# Designing a minibinder against D,D-heptose 1,7-bisphosphate phosphatase

The target is D,D-heptose 1,7-bisphosphate phosphatase from Alphaproteobacteria.

Target sequence: MKKNAIFIDRDGVINKLIIVNNKETSPKNFNQFSLNKNAKLAIKILKKNFLTIVITNQPDISRKLMSKDELHKMHNYILKKLLVDDIFACLHDDNDNCNCRKPLPGMILKAEEKWNLNLKKSITVGDSWRDINAGKSAGTKTCYINKKNERRQEINFDFEAPDILSAAKIIDKNYIES

Starting binder sequence: MSEEERRDLATNIRTVVGAYREGMSLESIKRFLERIFERYRDNPEYIEALIEFFRRAGEEFSDIYEFLREERRRRRRR

Predicted complex (target, then binder):
């Protein structure tokens, strides 16, 4: 029997971004890494009916701006504190040859094979056009996290929410078992 | 084509255009397009619409257009 999944972006959705020179950016080490306020409750809600799978672009590894050890610390922390079912990371930058870097759907397709997923009944959640297009290209429904509540006509999503907890509540409310 | 197929085509075109303009390697984009050809191998209307988009998109996407033409030709030889 196939399982349904929620694919969840990491940076800006599960964990906080950091501010460097008035710009939001990804944490570069574990000391900079902290979870968003309601991430644990959101995952608890989603786990009622879905596998919860984190998918993340981490080009700072290929850019040599972050070590794999620091990335592993972050991901071990996510696994322990949030109890997500899996994490897929693409360590490539744009000029690398790969199948996995969002907006390409490779991480979602790899998860489908590993977990025997029904992608049509699965949902991809993220705060970027890359997340939404990766999800749609893989055949999932999509939930856009619009943190600033800005009009985003260029992003074509199925659901919209201001944060991961609100997304989890909307997804749970609209869940149809069959 | 169905409405669902038209939306899917638009999504995949946006994915390719966005990835290409942001500097994703052509080889990564070609691998994605090969997956599209395989997924829709029994839907020539979809494939032709994909190719036609990049034909009309002009010189910016000429290497994508040429790859699509070559891939279509290669698969017809099977």
């Amino acid at each position: 029997m196939k399982k349904n999944a929620i694919f969840i972006d990491r940076d800006g959705v599960i964990n906080k971004l950091i501010i460097v020179n008035n710009k939001e950016t990804s944490p570069k080490n574990f000391n900079q890494f902290s979870l968003n306020k309601n991430a644990k409750l959101a995952i608890k809600i989603l786990k009622k009916n879905f596998l919860t799978i984190v998918i993340t672009n981490q080009p700072d590894i290929s850019r040599k701006l972050m070590s794999k050890d620091e990335l592993h610390k972050m991901h071990n922390y996510i696994l322990k504190k949030l109890l997500v079912d899996d994490i897929f990371a693409c360590l490539h930058d744009d000029n690398d040859n790969c199948n996995c870097r969002k907006p390409l759907p490779g991480m979602i397709l790899k998860a489908e094979e590993k977990w025997n997923l029904n992608l049509k009944k699965s949902i991809t959640v993220g705060d970027s056009w890359r997340d939404i297009n990766a999800g749609k290209s893989a055949g999932t429904k999509t939930c856009y996290i619009n943190k600033k509540n800005e009009r985003r006509q260029e992003i074509n999503f199925d659901f919209e929410a201001p944060d991961i907890l609100s997304a989890a509540k909307i997804i749970d409310k609209n869940y149809i078992e069959s | 084509m169905s409405e669902e197929e038209r939306r899917d085509l638009a999504t995949n075109i946006r994915t390719v255009v966005g990835a290409y303009r942001e500097g994703m390697s052509l080889e990564s984009i070609k691998r994605f397009l090969e997956r599209i050809f395989e997924r829709y191998r029994d839907n020539p209307e979809y494939i032709e619409a994909l190719i036609e988009f990049f034909r009309r998109a002009g010189e910016e996407f000429s290497d994508i257009y040429e790859f699509l033409r070559e891939e279509r030709r290669r698969r017809r030889r099977r």

All structures and binding effects described here are computed predictions, and none has been measured.

## The binder's loop and the helices on either side

The first design combines T11F, S25V and E27L, and its affinity for the target is estimated to be far lower than that of the starting binder, which remains the incumbent. In that binder, T11 of helix 1 rests against target K136, and E27 of helix 2 lies against target N97. Between the helices, loop residue S25 pairs its backbone with that of target D94 and hydrogen-bonds to N97 and the backbone of D96. The variant cannot be placed reliably on the target. Hydrophobic side chains may suit these polar surroundings poorly, but no single substitution can be blamed.

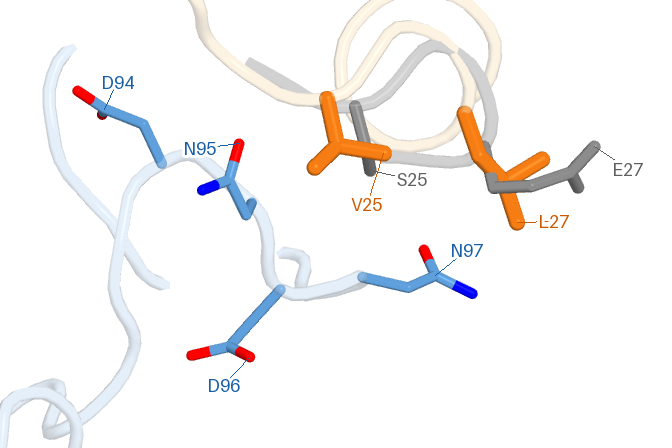
S25V and E27L beside target D94, N95, D96 and N97, with old side chains in gray, new ones in orange and target residues in blue. Only one of the repeated predictions is pictured each time, with dashes for its possible hydrogen bonds; the text follows the consensus of the predictions, so the two can differ.

Next comes M24S, which would seem to leave predicted affinity lower than the incumbent's. The binder's M24, also in the loop, nestles against target R101 and L104, and with serine there the binding mode becomes uncertain. Serine is probably too short and polar to cover the leucine and the aliphatic stem of the arginine, so methionine stays.

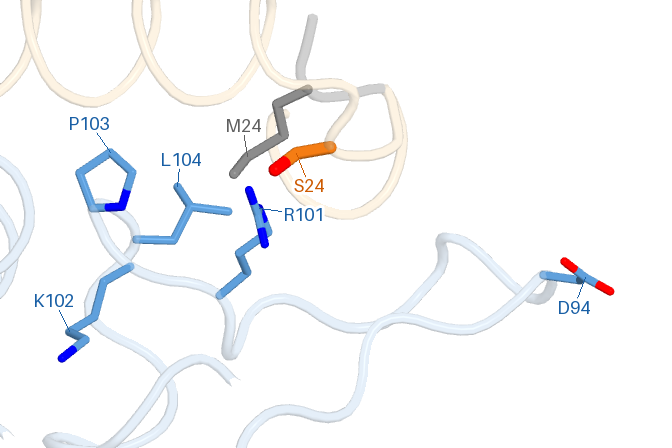
M24S with target D94, R101, K102, P103 and L104.

Relative to the incumbent, E22Y, E27I and F32K together make the modelled interaction much weaker. In the incumbent, E22 of helix 1 leans on target W129, hydrogen-bonds to it and forms a salt bridge with R130. On helix 2, E27 touches target N97, while F32 covers L104, P105 and S137. No convincing complex emerges for the variant, which is dropped. Putting a charged lysine on that largely nonpolar patch looks costly, although the other substitutions may contribute.

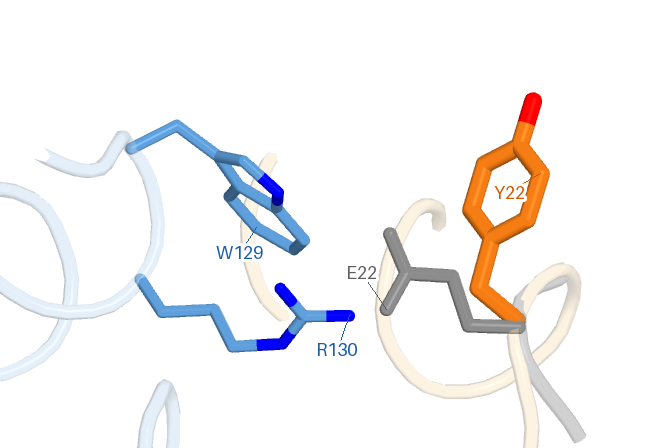
E22Y near target W129 and R130, with the variant laid onto the earlier design's pose.

The binder bearing N12H and R39K is predicted to stick to the target better than the incumbent, and takes its place. Both positions originally hydrogen-bond to target S137, N12 from helix 1 and R39 from helix 2, the latter to the backbone. Now H12 sets its ring against S137, and K39 has no lasting contact with the target. The ring may offer a better surface, but these contacts do not really explain the gain, and the two substitutions share the credit.

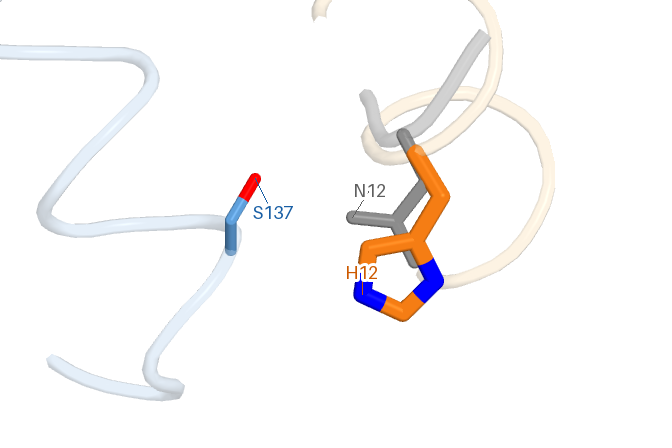
N12H beside target S137.

With S28H, affinity is estimated to be far below the incumbent's. The binder's S28, early in helix 2, hydrogen-bonds to the backbone of target D96 and C98. The histidine variant finds no dependable pose and is set aside. A serine hydroxyl can approach a main chain very closely, and I infer that a ring has no room to do the same.

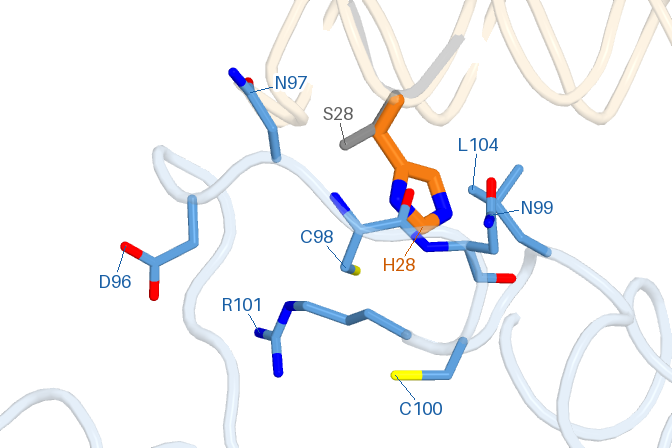
S28H against the target loop from D96 to R101 and nearby L104, with the variant laid onto the earlier design's pose.

## Helix 1 and the target surface around N133 and K136

It would seem that R14E leaves predicted affinity higher, and this design becomes the incumbent. The binder's R14 only grazes target W129, N133 and N156, whereas E14 settles against N133 and forms a salt bridge with K136. Next door, binder T15 picks up a hydrogen bond to N133. The likely reason for the gain is charge complementarity: a poorly engaged positive side chain gives way to a carboxylate that can pair with the target's lysine.

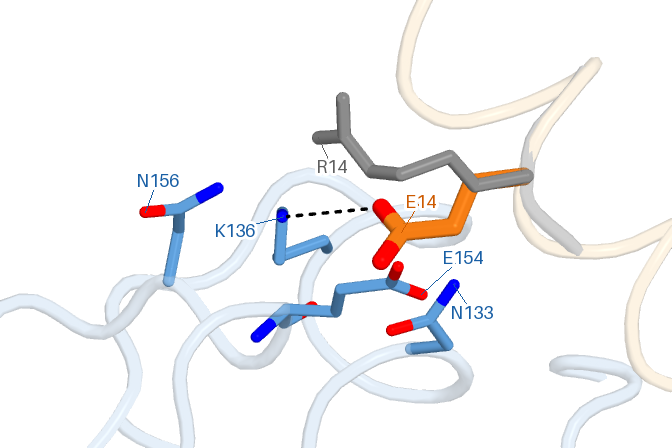
R14E among target N133, K136, E154 and N156.

Relative to this incumbent, E14D with F32L makes the computed interaction much weaker. Binder E14 had been engaging target N133 and K136, and F32 had been covering L104, P105 and S137, but the variant has no well-defined position on the target. Each substitution keeps the chemical class while reducing size. Aspartate may fall short of the lysine, or leucine may underfill the space left by the ring. Neither is carried forward.

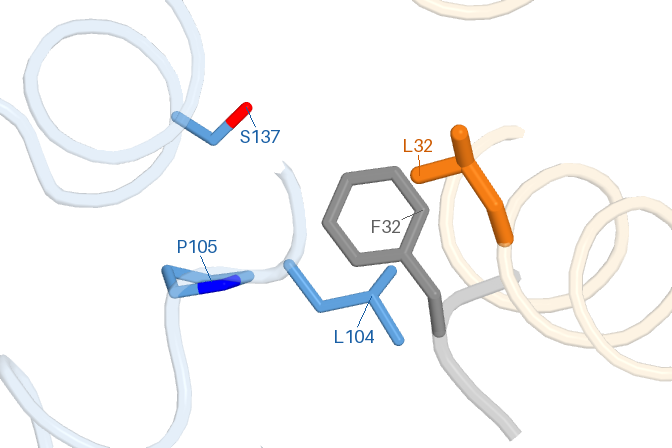
F32L with target L104, P105 and S137.

## The loop against target D94 to L104

The binder bearing M24F is expected to stick far worse than the incumbent. Phenylalanine keeps the methionine's contacts with target R101 and L104 and adds D94 and P103. However, binder E22 now comes close to the like-charged target D94, and binder T15 loses its hydrogen bond to N133. My reading is that the rigid ring shifts how the binder sits, so touching more of the target brings no benefit. M24 is retained.

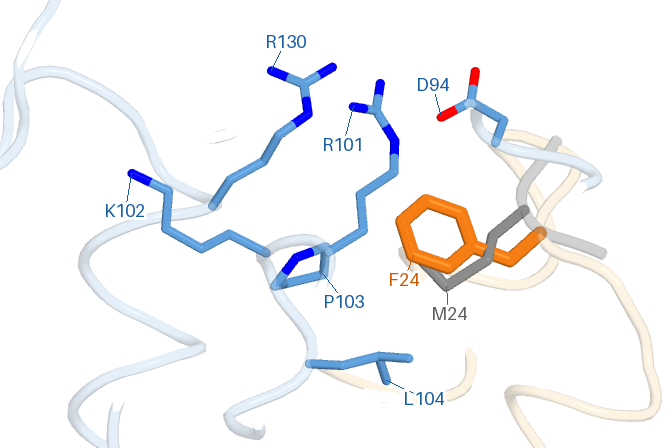
M24F with target D94, R101, K102, P103, L104 and R130.

The H12N, E14R and M24L variant's affinity is estimated to be far lower than the incumbent's. Two of these substitutions restore starting residues. N12 hydrogen-bonds to target S137 again, while R14 gives up the salt bridge to K136 and only brushes N133 and N156. Binder T15 also loses its bond to N133. L24 contacts target R101 and L104 just as methionine does. Undoing earlier changes plausibly explains much of the loss, so this discarded design says little about leucine itself.

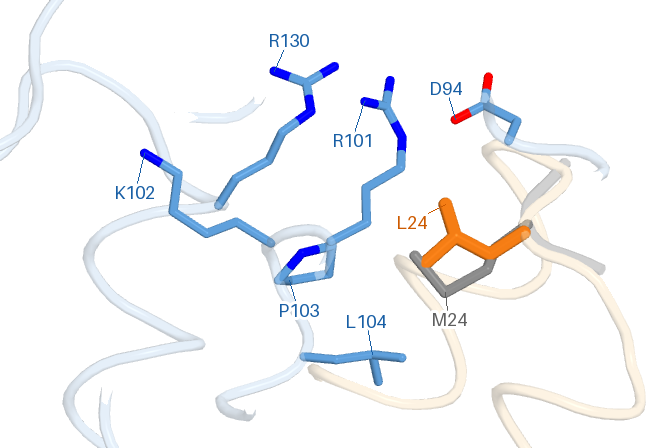
M24L with target D94, R101, K102, P103, L104 and R130.

It would seem that S25K with F32L leaves modelled affinity much lower, and the incumbent stands. There, binder S25 touches target N95 and hydrogen-bonds with D94, D96 and N97, while F32 sits over L104, P105 and S137. The variant's placement is unreliable. Lysine might look attractive near two aspartates, but the serine's bonds to them involve their backbone, and a long side chain may not fit so close. Since F32L is present again, the cause remains ambiguous.

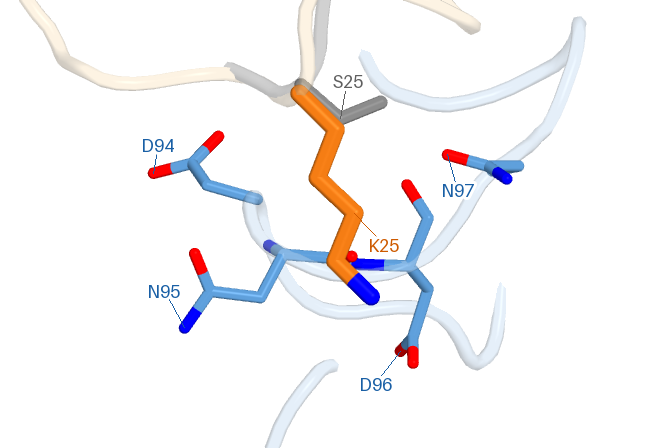
S25K beside target D94, N95, D96 and N97, with the variant laid onto the earlier design's pose.

Relative to the incumbent, E4Q, M24L and E27R make the predicted interaction much weaker, and all are left behind. Near the start of helix 1, E4 forms a salt bridge with target K120, but neutral Q4 makes no persistent contact. L24 keeps target L104, loses R101 and touches D94 and P103 instead. R27 lies against target N97 as the glutamate did. The lost charge pair and the altered seating of the loop are both plausible causes.

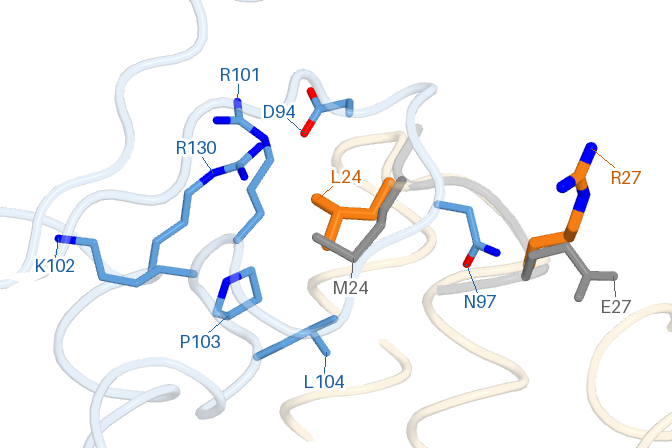
M24L and E27R with target D94, N97, R101, K102, P103, L104 and R130.

## The face of target W129 and the flanking helix 2

The binder bearing H12S and E22A is predicted to stick worse than the incumbent, which is kept. S12 no longer holds the histidine's contact with target S137. A22 still touches target W129, but lacks the glutamate's hydrogen bond to it and the salt bridge with R130. Elsewhere, binder M24 gains contact with target D94 and P103, while T15 and S25 lose their hydrogen bonds to N133 and N97, respectively. Shrinking both side chains may let the binder slip, though their effects cannot be separated.

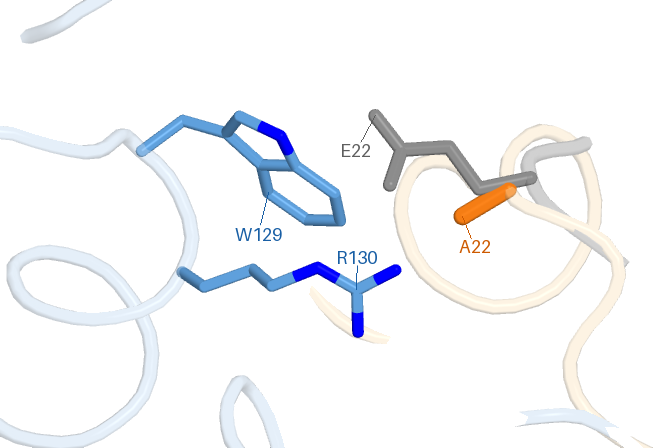
E22A beside target W129 and R130.

The G18Q variant's affinity is estimated to be far lower than the incumbent's. G18, in the binder's helix 1, hardly reaches target W129, and glutamine makes real contact with it. That added contact does not account for a loss. Possibly the absence of a side chain is what lets the helix lie at the proper distance from the tryptophan. Glycine stays.

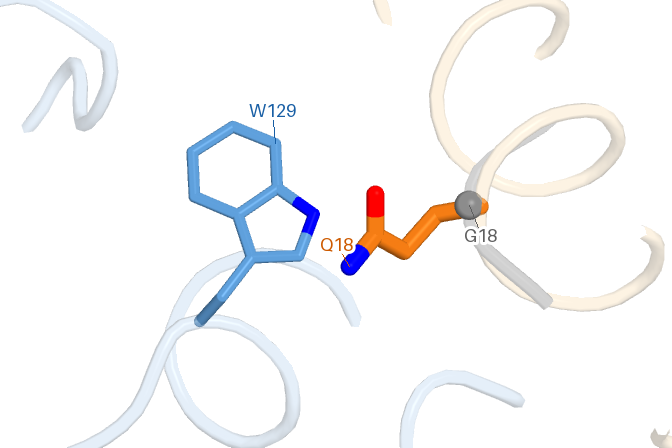
G18Q beside target W129.

It would seem that E22Q, R35Y and F67V together leave computed affinity higher, making this design the incumbent. Q22 still lies against target W129, although the hydrogen bond to it and the salt bridge with R130 are gone. On helix 2, Y35 takes over the arginine's contact with target L109. Position 67, in helix 4, has no stable target contact with either residue. Binder H12 also gains a hydrogen bond to the backbone of target S137.

An aromatic ring is a natural partner for leucine, and glutamine keeps the glutamate's length while shedding a charge not far from target D94. Either could help, but neither is tested alone. The result does suggest that the R130 salt bridge is dispensable, at least in this combination.

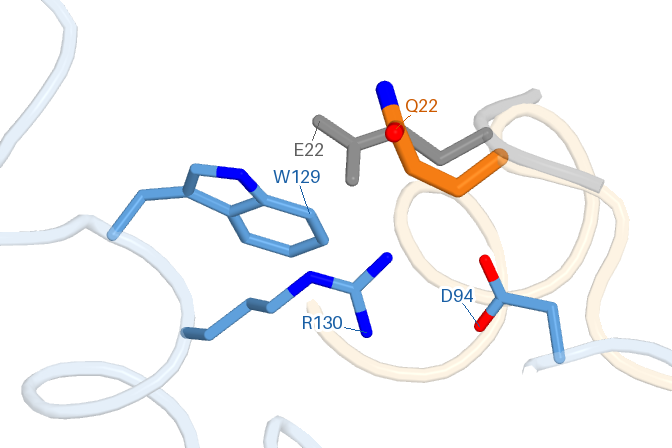
E22Q with target D94, W129 and R130.

Relative to that incumbent, E27L with S28L makes the modelled interaction much weaker, and the pair is rejected. Binder E27 had rested against target N97, and S28 had hydrogen-bonded to the backbone of D96 and C98. With both leucines, no trustworthy pose is found. Leucine is bulkier than serine and has no hydroxyl, so the result agrees with S28H, though E27L may add to the damage.

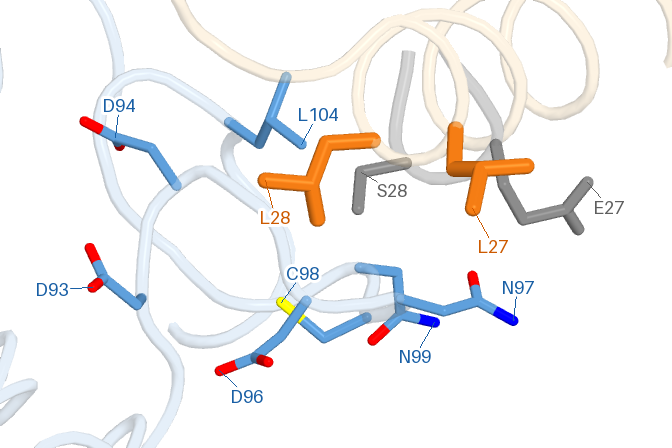
S28L and E27L with target D93, D94, D96, N97, C98, N99 and L104.

## What the target asks of a binder

The best design overall carries N12H, R14E, E22Q, R35Y, R39K and F67V. Its interface is modelled with confidence, and it is predicted to bind far better than the starting binder.

Final binder sequence: MSEEERRDLATHIETVVGAYRQGMSLESIKRFLEYIFEKYRDNPEYIEALIEFFRRAGEEFSDIYEVLREERRRRRRR

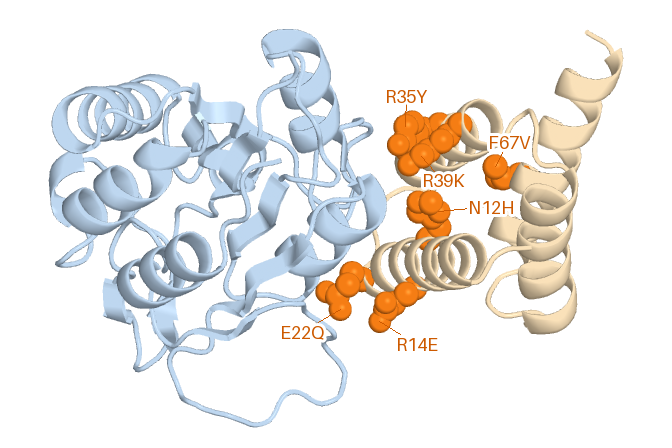
The whole final complex, with the target in pale blue, the binder in pale orange and the side chains that differ from the start as orange spheres.

Along the target loop from D94 to C98, the predictions favor small polar side chains that can hydrogen-bond at close range, supplied by binder S25 and S28. The evidence is most direct for S28. Beside target R101 and L104, they favor the slender, flexible M24 over either serine or phenylalanine. They also support keeping the aromatic F32 over target L104, P105 and S137, and E27 against N97, although those positions change only in combinations.

On helix 1, the predictions favor glutamate at 14 to pair with target K136, and glycine at 18 opposite W129. The best design also has E4 paired with target K120, T11 and T15 at S137, and Q22 against W129, with H12 bonded to the S137 backbone and Y35 of helix 2 on L109. Their individual contributions are less certain.

The predictions argue against bulk at binder positions 18 and 28, a positive charge at 14, and replacing M24 merely to touch more of the target. This surface appears to reward a close fit and a well-placed acidic side chain more than added contact.